Side-chain swaps in a minibinder against Allomyces macrogynus thioredoxin

The target is thioredoxin from Allomyces macrogynus, and the binder is a 73-residue miniprotein. All structures and binding effects here are computed, and none has been measured.

Target sequence: MNALRTTVFATLRNATFTAPARTFTTTRVAATKVVQIGSTDAFESVLTSGKPVLVDFFATWCGPCRTLAPLLDKLAKDKADALSVVKVDCDELQELAAKHSVSALPTVVLFKDGKEVDRFMGVRDPKFIENFVAPHTQK

Starting design: SSSDKVEIVLKKTDKNGKKHYKVVTAPKKDAEKVAKKYKKQGYKVFIRAPNGIFAGDDAFTRSEAYEAYKKLQ

Structure prediction before any mutation:
């Protein structure tokens, strides 16, 4: 009774589970989306995650912010292993924007080891943005 | 309700170099559409929110927009 069920289960388990399925955690490493931060606590957690963090401070009424967004989406995809890219809606998280002295939109801030290392304002071309992050995203 | 709106400060320079200013209040959801409408009419645009955050054309500074806003109130 139990021997037939155990034998079939063990055979399937041995044939199936020795594969390196855990190596597919590279899917986790390949996170390629700009994540919108919903709280100050989530923001602080991202800053301590061990990778440099690029933060896009935006608002929904900001036309230039919409122009910048696809450039940062591409950057997040291209640099997923070396850089986290997140965004903050300044209308939703007003105190966070104020804490970081954000007034002109868009403002993009680069953090490393939990500390701001550089920032820029306004829309910039892809080469500027690549050069902006390159010193901090070398593997 | 006022927190869901922005003020759109508009600047148009005439042929003599004189600057003409206008202020329009719009809901945040309509701000980009309103700004595009006035840009087609030759206006430079500066948008400000009640919390002091802003977005604007490079040729239209925050201090210039603020002074224009004060005079039109």
């Amino acid at each position: 009774m139990n021997a037939l069920r155990t034998t079939v289960f063990a055979t399937l388990r041995n044939a199936t589970f020795t594969a390196p399925a855990r190596t597919f955690t590279t899917t986790r490493v390949a996170a390629t989306k700009v994540v919108q931060i919903g709280s100050t606590d989530a923001f602080e957690s991202v800053l301590t995650s061990g990778k440099p963090v690029l933060v896009d401070f935006f608002a929904t009424w900001c036309g230039p912010c919409r122009t910048l967004a696809p450039l940062l989406d591409k950057l997040a995809k291209d640099k997923a292993d070396a850089l986290s890219v997140v965004k903050v809606d300044c209308d939703e998280l007003q105190e966070l924007a104020a804490k970081h002295s954000v007034s002109a939109l868009p403002t993009v801030v680069l953090f490393k080891d939990g500390k701001e290392v550089d920032r820029f304002m306004g829309v910039r071309d892809p080469k500027f943005i690549e050069n902006f992050v390159a010193p901090h995203t070398q593997k | 309700s006022s927190s869901d709106k922005v003020e759109i400060v508009l600047k148009k320079t005439d042929k003599n170099g004189k600057k003409h200013y206008k202020v329009v209040t719009a809901p945040k959801k309509d701000a980009e559409k309103v700004a595009k409408k006035y840009k087609k009419q030759g206006y430079k645009v500066f948008i400000r929110a009640p919390n002091g955050i802003f977005a604007g054309d490079d040729a239209f500074t925050r201090s210039e927009a603020y002074e224009a806003y004060k005079k039109l109130q």

The binder gathers V6, K28, A31, I47, A49 and I53 around the target's W61. In its fourth strand, F54 makes backbone hydrogen bonds with target S103 and L105, and A55 rests on target C62. From its first helix, K28 and E32 form salt bridges with target D91 and R66, respectively. Each step swaps binder residues in the incumbent, the best design so far.

Step 1. The swaps are F to Y at position 54, which lies against target S103 and A104, and S to D at position 63, which has no steady target contact. The modelled interaction gets stronger, and both are carried forward. Y54 keeps the same packing and backbone bonds, while D63 stays off the target, so the contacts don't explain the gain.

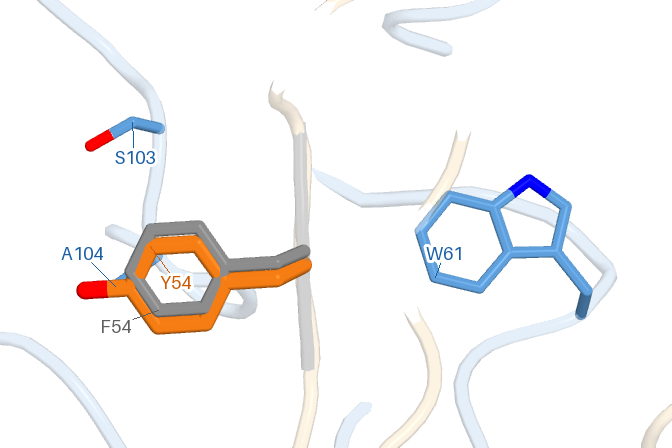
F to Y at position 54 near target W61, S103 and A104, with the old side chain gray, the new one orange and target residues blue. These views use one predicted model apiece and draw its polar contacts as dashes; only those that persist from model to model count as bonds in the text.

Step 2. K to D at position 28 replaces the partner of target W61 and D91, and Y to Q at position 54 replaces the ring on target S103 and A104. The predicted interaction gets far weaker, with no reliable binding geometry. An acid facing D91 probably repels it, and glutamine offers less packing surface.

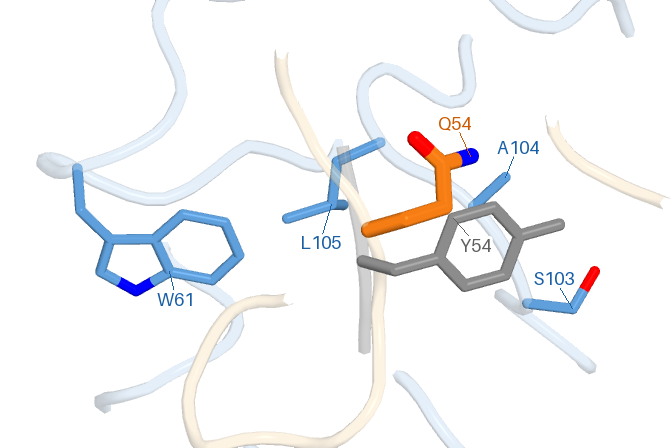
Y to Q at position 54, with target W61, S103, A104 and L105.

Step 3. Y to F at position 54, on target S103 and A104, comes with G to P at position 56, which grazes target P64. The result is a much weaker modelled interaction. F54 keeps its contacts and A55 gains target W61, but K28, A31 and E32 lose packing on target D91, W61 and R66, respectively. Proline's rigid backbone may shift how the binder sits.

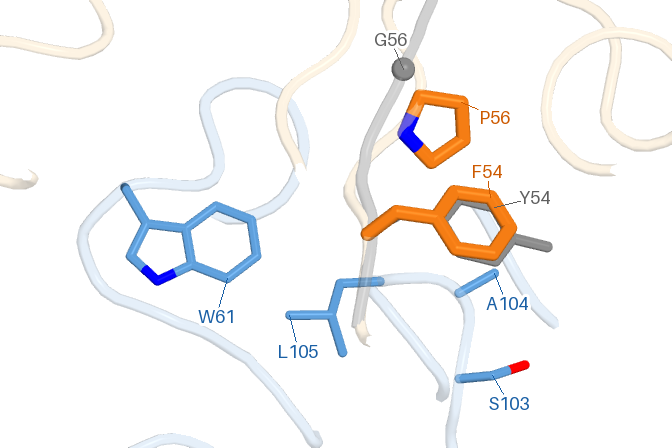
Y to F at position 54 and G to P at position 56, with target W61 and S103 to L105.

Step 4. Next are K to Y at position 28 and A to L at position 31. Both old residues touch target W61, and the lysine also pairs with D91. Predicted binding weakens sharply, leaving the binder's placement uncertain. Tyrosine cannot make the salt bridge, and the added bulk may crowd W61.

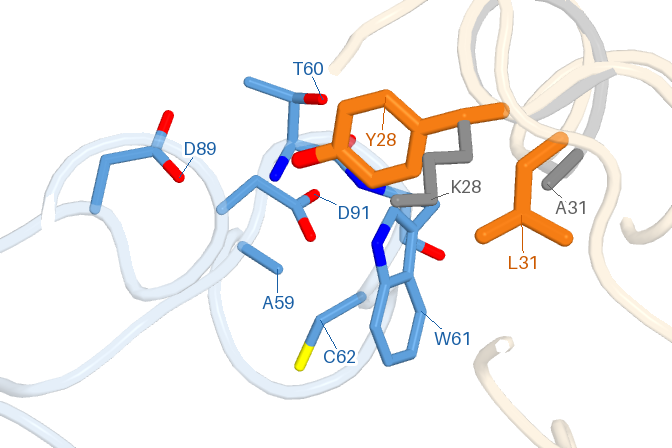
K to Y at position 28 and A to L at position 31, overlaid on the earlier pose near target T60, W61 and D91.

Step 5. V to I at position 6, against target W61, is paired with Y to F at position 54, against S103 and A104. The modelled interaction gets much weaker, and no dependable pose emerges. Both swaps are conservative, and the cause is unclear.

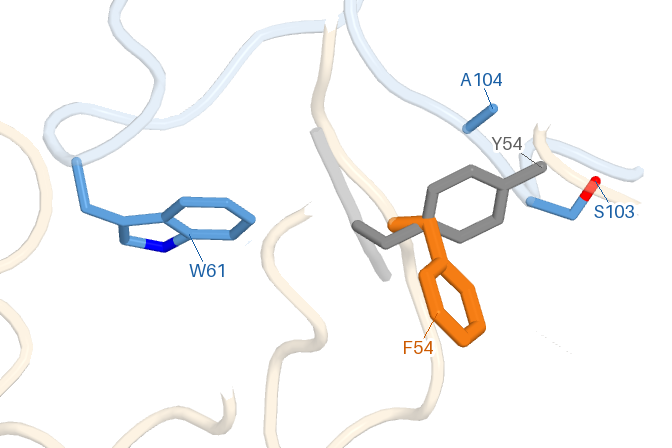
Y to F at position 54, beside target W61, S103 and A104.

Step 6. This step makes A to L at position 31, on target W61, and E to Q at position 32, which pairs with target R66. The computed interaction is far weaker, and the docking becomes unreliable. Glutamine keeps the shape but drops the charge that complements arginine, and leucine may again be too large.

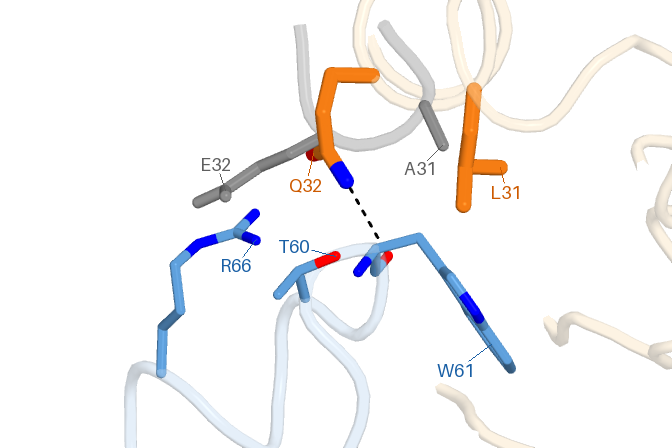
A to L at position 31 and E to Q at position 32, with target T60, W61 and R66.

Step 7. K to M at position 28, which touches target W61 and D91, accompanies A to H at position 49, another neighbour of W61. Modelled binding gets much weaker, with no trustworthy pose. Methionine mimics lysine's greasy stem without its charge, and histidine may not fit alanine's space.

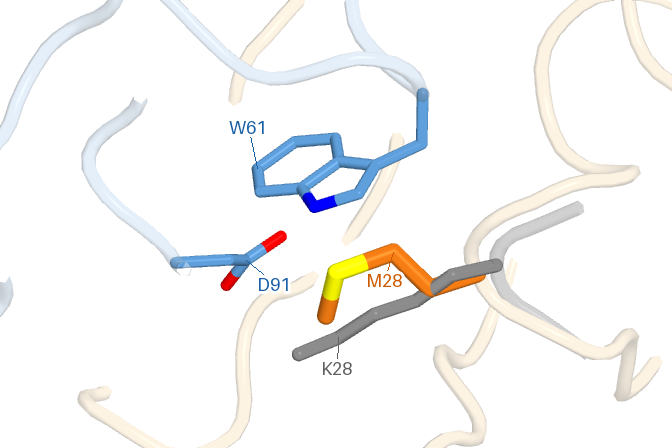
K to M at position 28, overlaid on the earlier pose with target W61 and D91.

Step 8. In the fourth strand, the swaps are G to E at position 52, which brushes target S103, and A to I at position 55, which sits on target C62 and L105. The predicted interaction weakens greatly and the pose becomes doubtful. Either larger side chain could hold the strand away from its backbone partners.

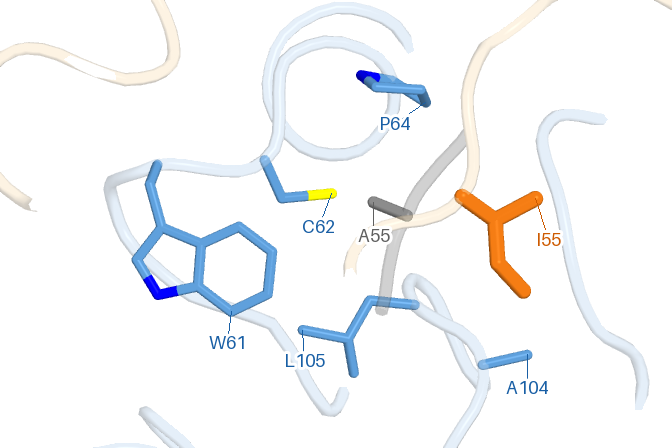
A to I at position 55, overlaid on the earlier pose among target W61, C62, P64 and L105.

Step 9. Two residues touching target W61 change: V to M at position 6 and I to F at position 47. A far weaker modelled interaction follows, without a credible pose. Both replacements are hydrophobic, which suggests that shape matters around this tryptophan too.

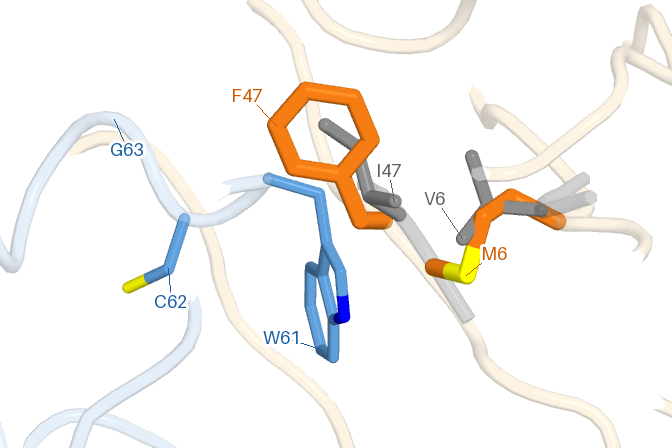
V to M at position 6 and I to F at position 47, with target W61, C62 and G63.

Step 10. V to Y at position 6, on target W61, joins I to L at position 53, on target W61, S103 and L105. The modelled interaction gets stronger, and this becomes the incumbent. Y6 packs against W61, while L53 keeps all three contacts and adds target C90. Binder N51 gains a hydrogen bond to target D91, though A31 loosens from W61. An aromatic partner for tryptophan and leucine's different branching could each help.

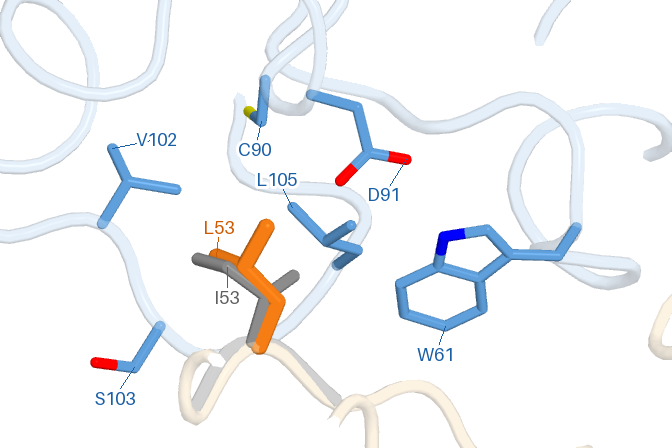
I to L at position 53, among target W61, C90, D91, V102, S103 and L105.

Step 11. The swaps are A to G at position 31, now only skimming target W61, and K to L at position 36, whose positive charge lies near target R66. The computed interaction gets far weaker. G31 is off the target and L36 hardly reaches R66. Despite new packing by E32 and L53, K28 loses both W61 and its D91 salt bridge, and binder K39 approaches R66. Glycine may loosen the helix.

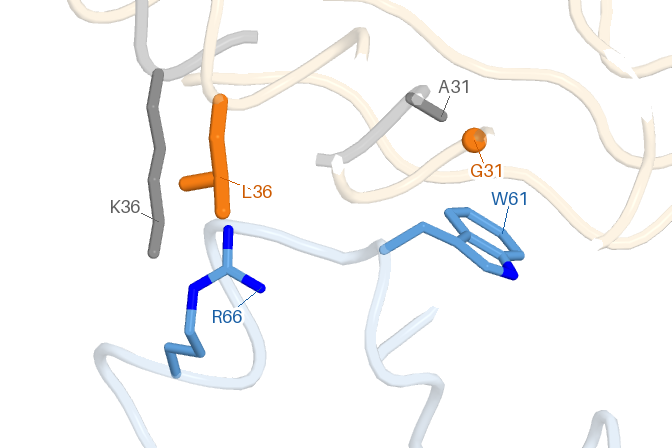
A to G at position 31 and K to L at position 36, with target W61 and R66.

Step 12. L to Y at position 53, which meets target W61, C90, S103 and L105, comes with A to K at position 55, on C62 and L105. Predicted binding is much weaker, and the binder finds no convincing position. Tyrosine may overfill its site, while lysine brings charge to a nonpolar patch.

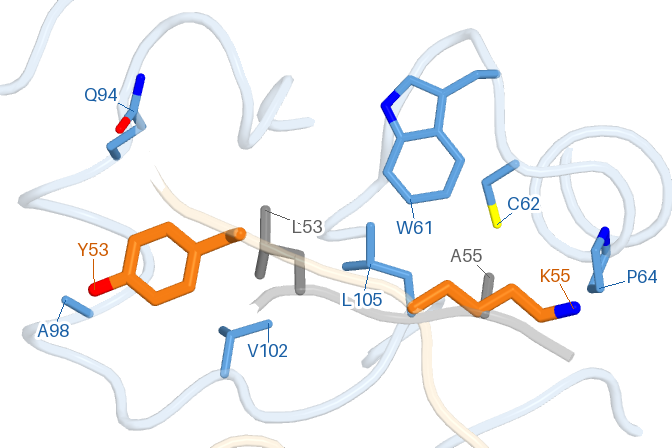
L to Y at position 53 and A to K at position 55, near target W61, C62, V102 and L105.

Step 13. Here it is Y to P at position 6, against target W61, and A to L at position 55, against target C62 and L105. The modelled interaction weakens severely, leaving no reliable pose. Proline removes the aromatic ring and can disrupt a strand, and leucine may be oversized.

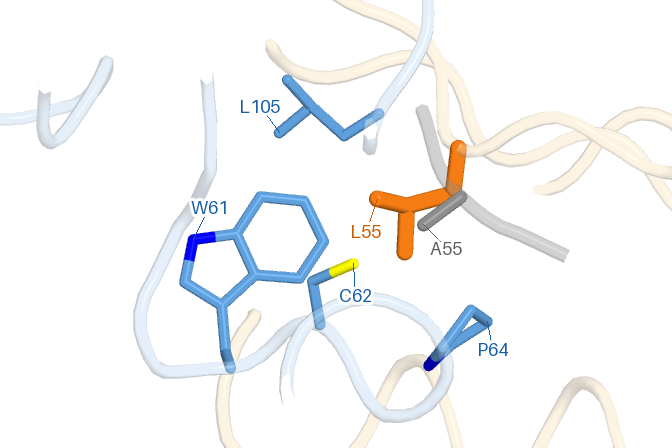
A to L at position 55, with target W61, C62, P64 and L105.

Step 14. K to F at position 36, near target R66, is combined with D to M at position 57, which grazes target P64. The predicted interaction gets far weaker. Neither new residue holds a target contact, so the added hydrophobic surface seems wasted, though that hardly explains so large a loss.

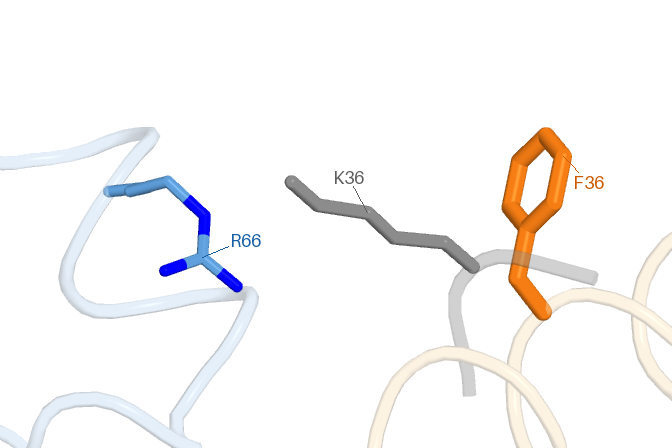
K to F at position 36, with target R66.

Step 15. L to K at position 53 and A to P at position 55 replace the residues covering target W61, C62, C90, S103 and L105. Modelled binding is far weaker, with an uncertain pose. Burying lysine is probably costly, and proline may distort the strand beside Y54's backbone bonds.

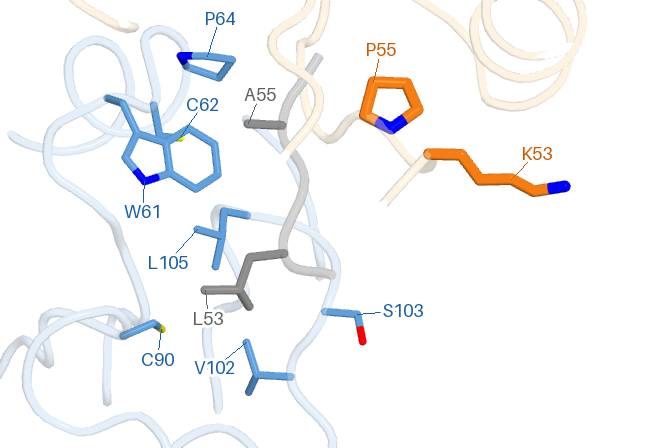
L to K at position 53 and A to P at position 55, overlaid on the earlier pose near target W61, C62, C90 and L105.

Step 16. I to L at position 47, on target W61, goes with N to H at position 51, hydrogen-bonded to target D91. The computed interaction comes out much weaker. Yet both contacts survive and H51 adds packing on target Q94, so the contacts offer no explanation.

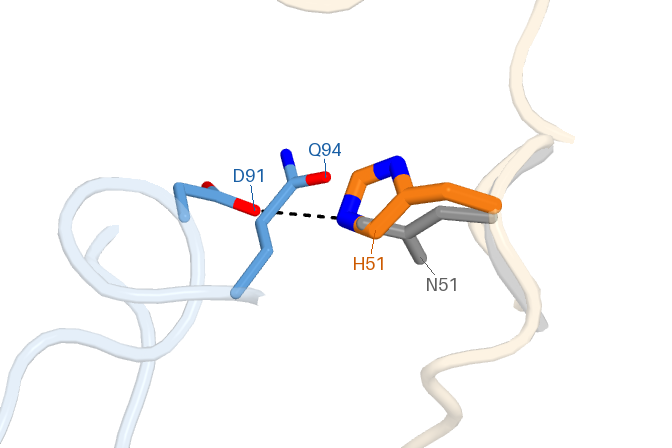
N to H at position 51, with target D91 and Q94.

Step 17. The swaps are E to D at position 32, the partner of target R66, and A to V at position 55, on target C62 and L105. The modelled interaction is about unchanged, and the incumbent stays. D32 keeps the salt bridge, trading packing on R66 for a hydrogen bond to the backbone of target G63. V55 adds target W61 and P64. Keeping the charge and growing only modestly probably makes this pair tolerable.

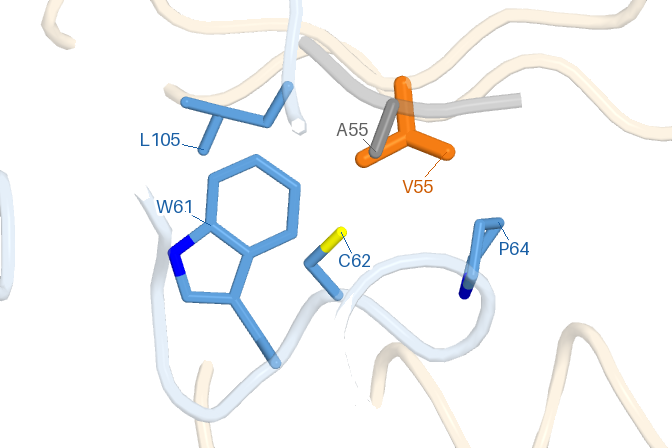
A to V at position 55, among target W61, C62, P64 and L105.

Step 18. A to G at position 31, at the edge of target W61, accompanies Y to K at position 54, on target S103 and A104. Predicted binding gets much weaker, and no pose is dependable. Lysine could still make the backbone bonds, so the lost ring or a floppier helix may be responsible.

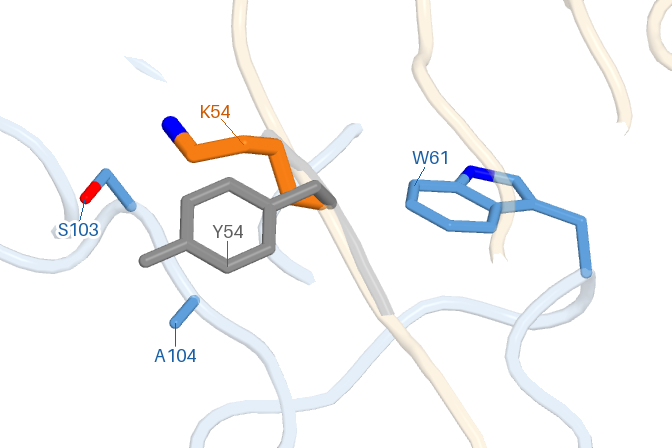
Y to K at position 54, near target W61, S103 and A104.

Step 19. Y to A at position 6, on target W61, is made with Y to F at position 54, on target S103 and A104. The modelled interaction gets far weaker. A6 no longer reaches the target while F54 keeps its contacts, which points to lost packing on W61, although the missing hydroxyl at 54 may contribute.

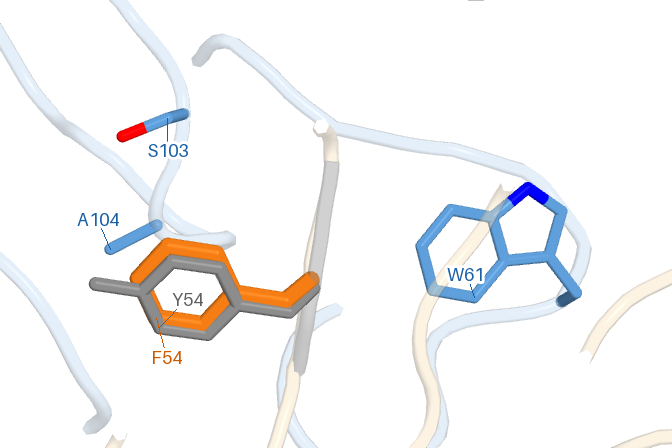
Y to F at position 54, with target W61, S103 and A104.

The best design is the one from step 10, carrying Y6, L53, Y54 and D63. Its predicted interaction is far stronger than the starting design's, and its interface is modelled with confidence.

Final design: SSSDKYEIVLKKTDKNGKKHYKVVTAPKKDAEKVAKKYKKQGYKVFIRAPNGLYAGDDAFTRDEAYEAYKKLQ

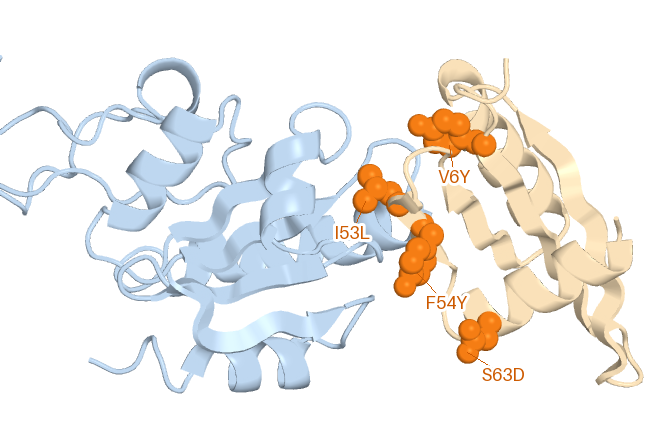
The final complex, with the target pale blue, the binder pale orange and side chains that differ from the start as orange spheres.

Since every swap came with a partner, single-position preferences are inferences. The predictions favor enclosing the target's W61 with binder Y6, I47, a small A49, L53 and the stem of K28. Along target S103 to L105, they favor a backbone-bonded strand with leucine at 53, tyrosine at 54, and alanine or possibly valine at 55. Around that core, they favor lysine at 28 and asparagine at 51 facing target D91, and an acid at 32 facing target R66.

They disfavor losing either salt bridge, proline in or near the contacting strands, lysine at 53 to 55, anything bigger than valine at 55, glycine or leucine at 31, and hydrophobic replacements for binder K36, despite its like charge near target R66.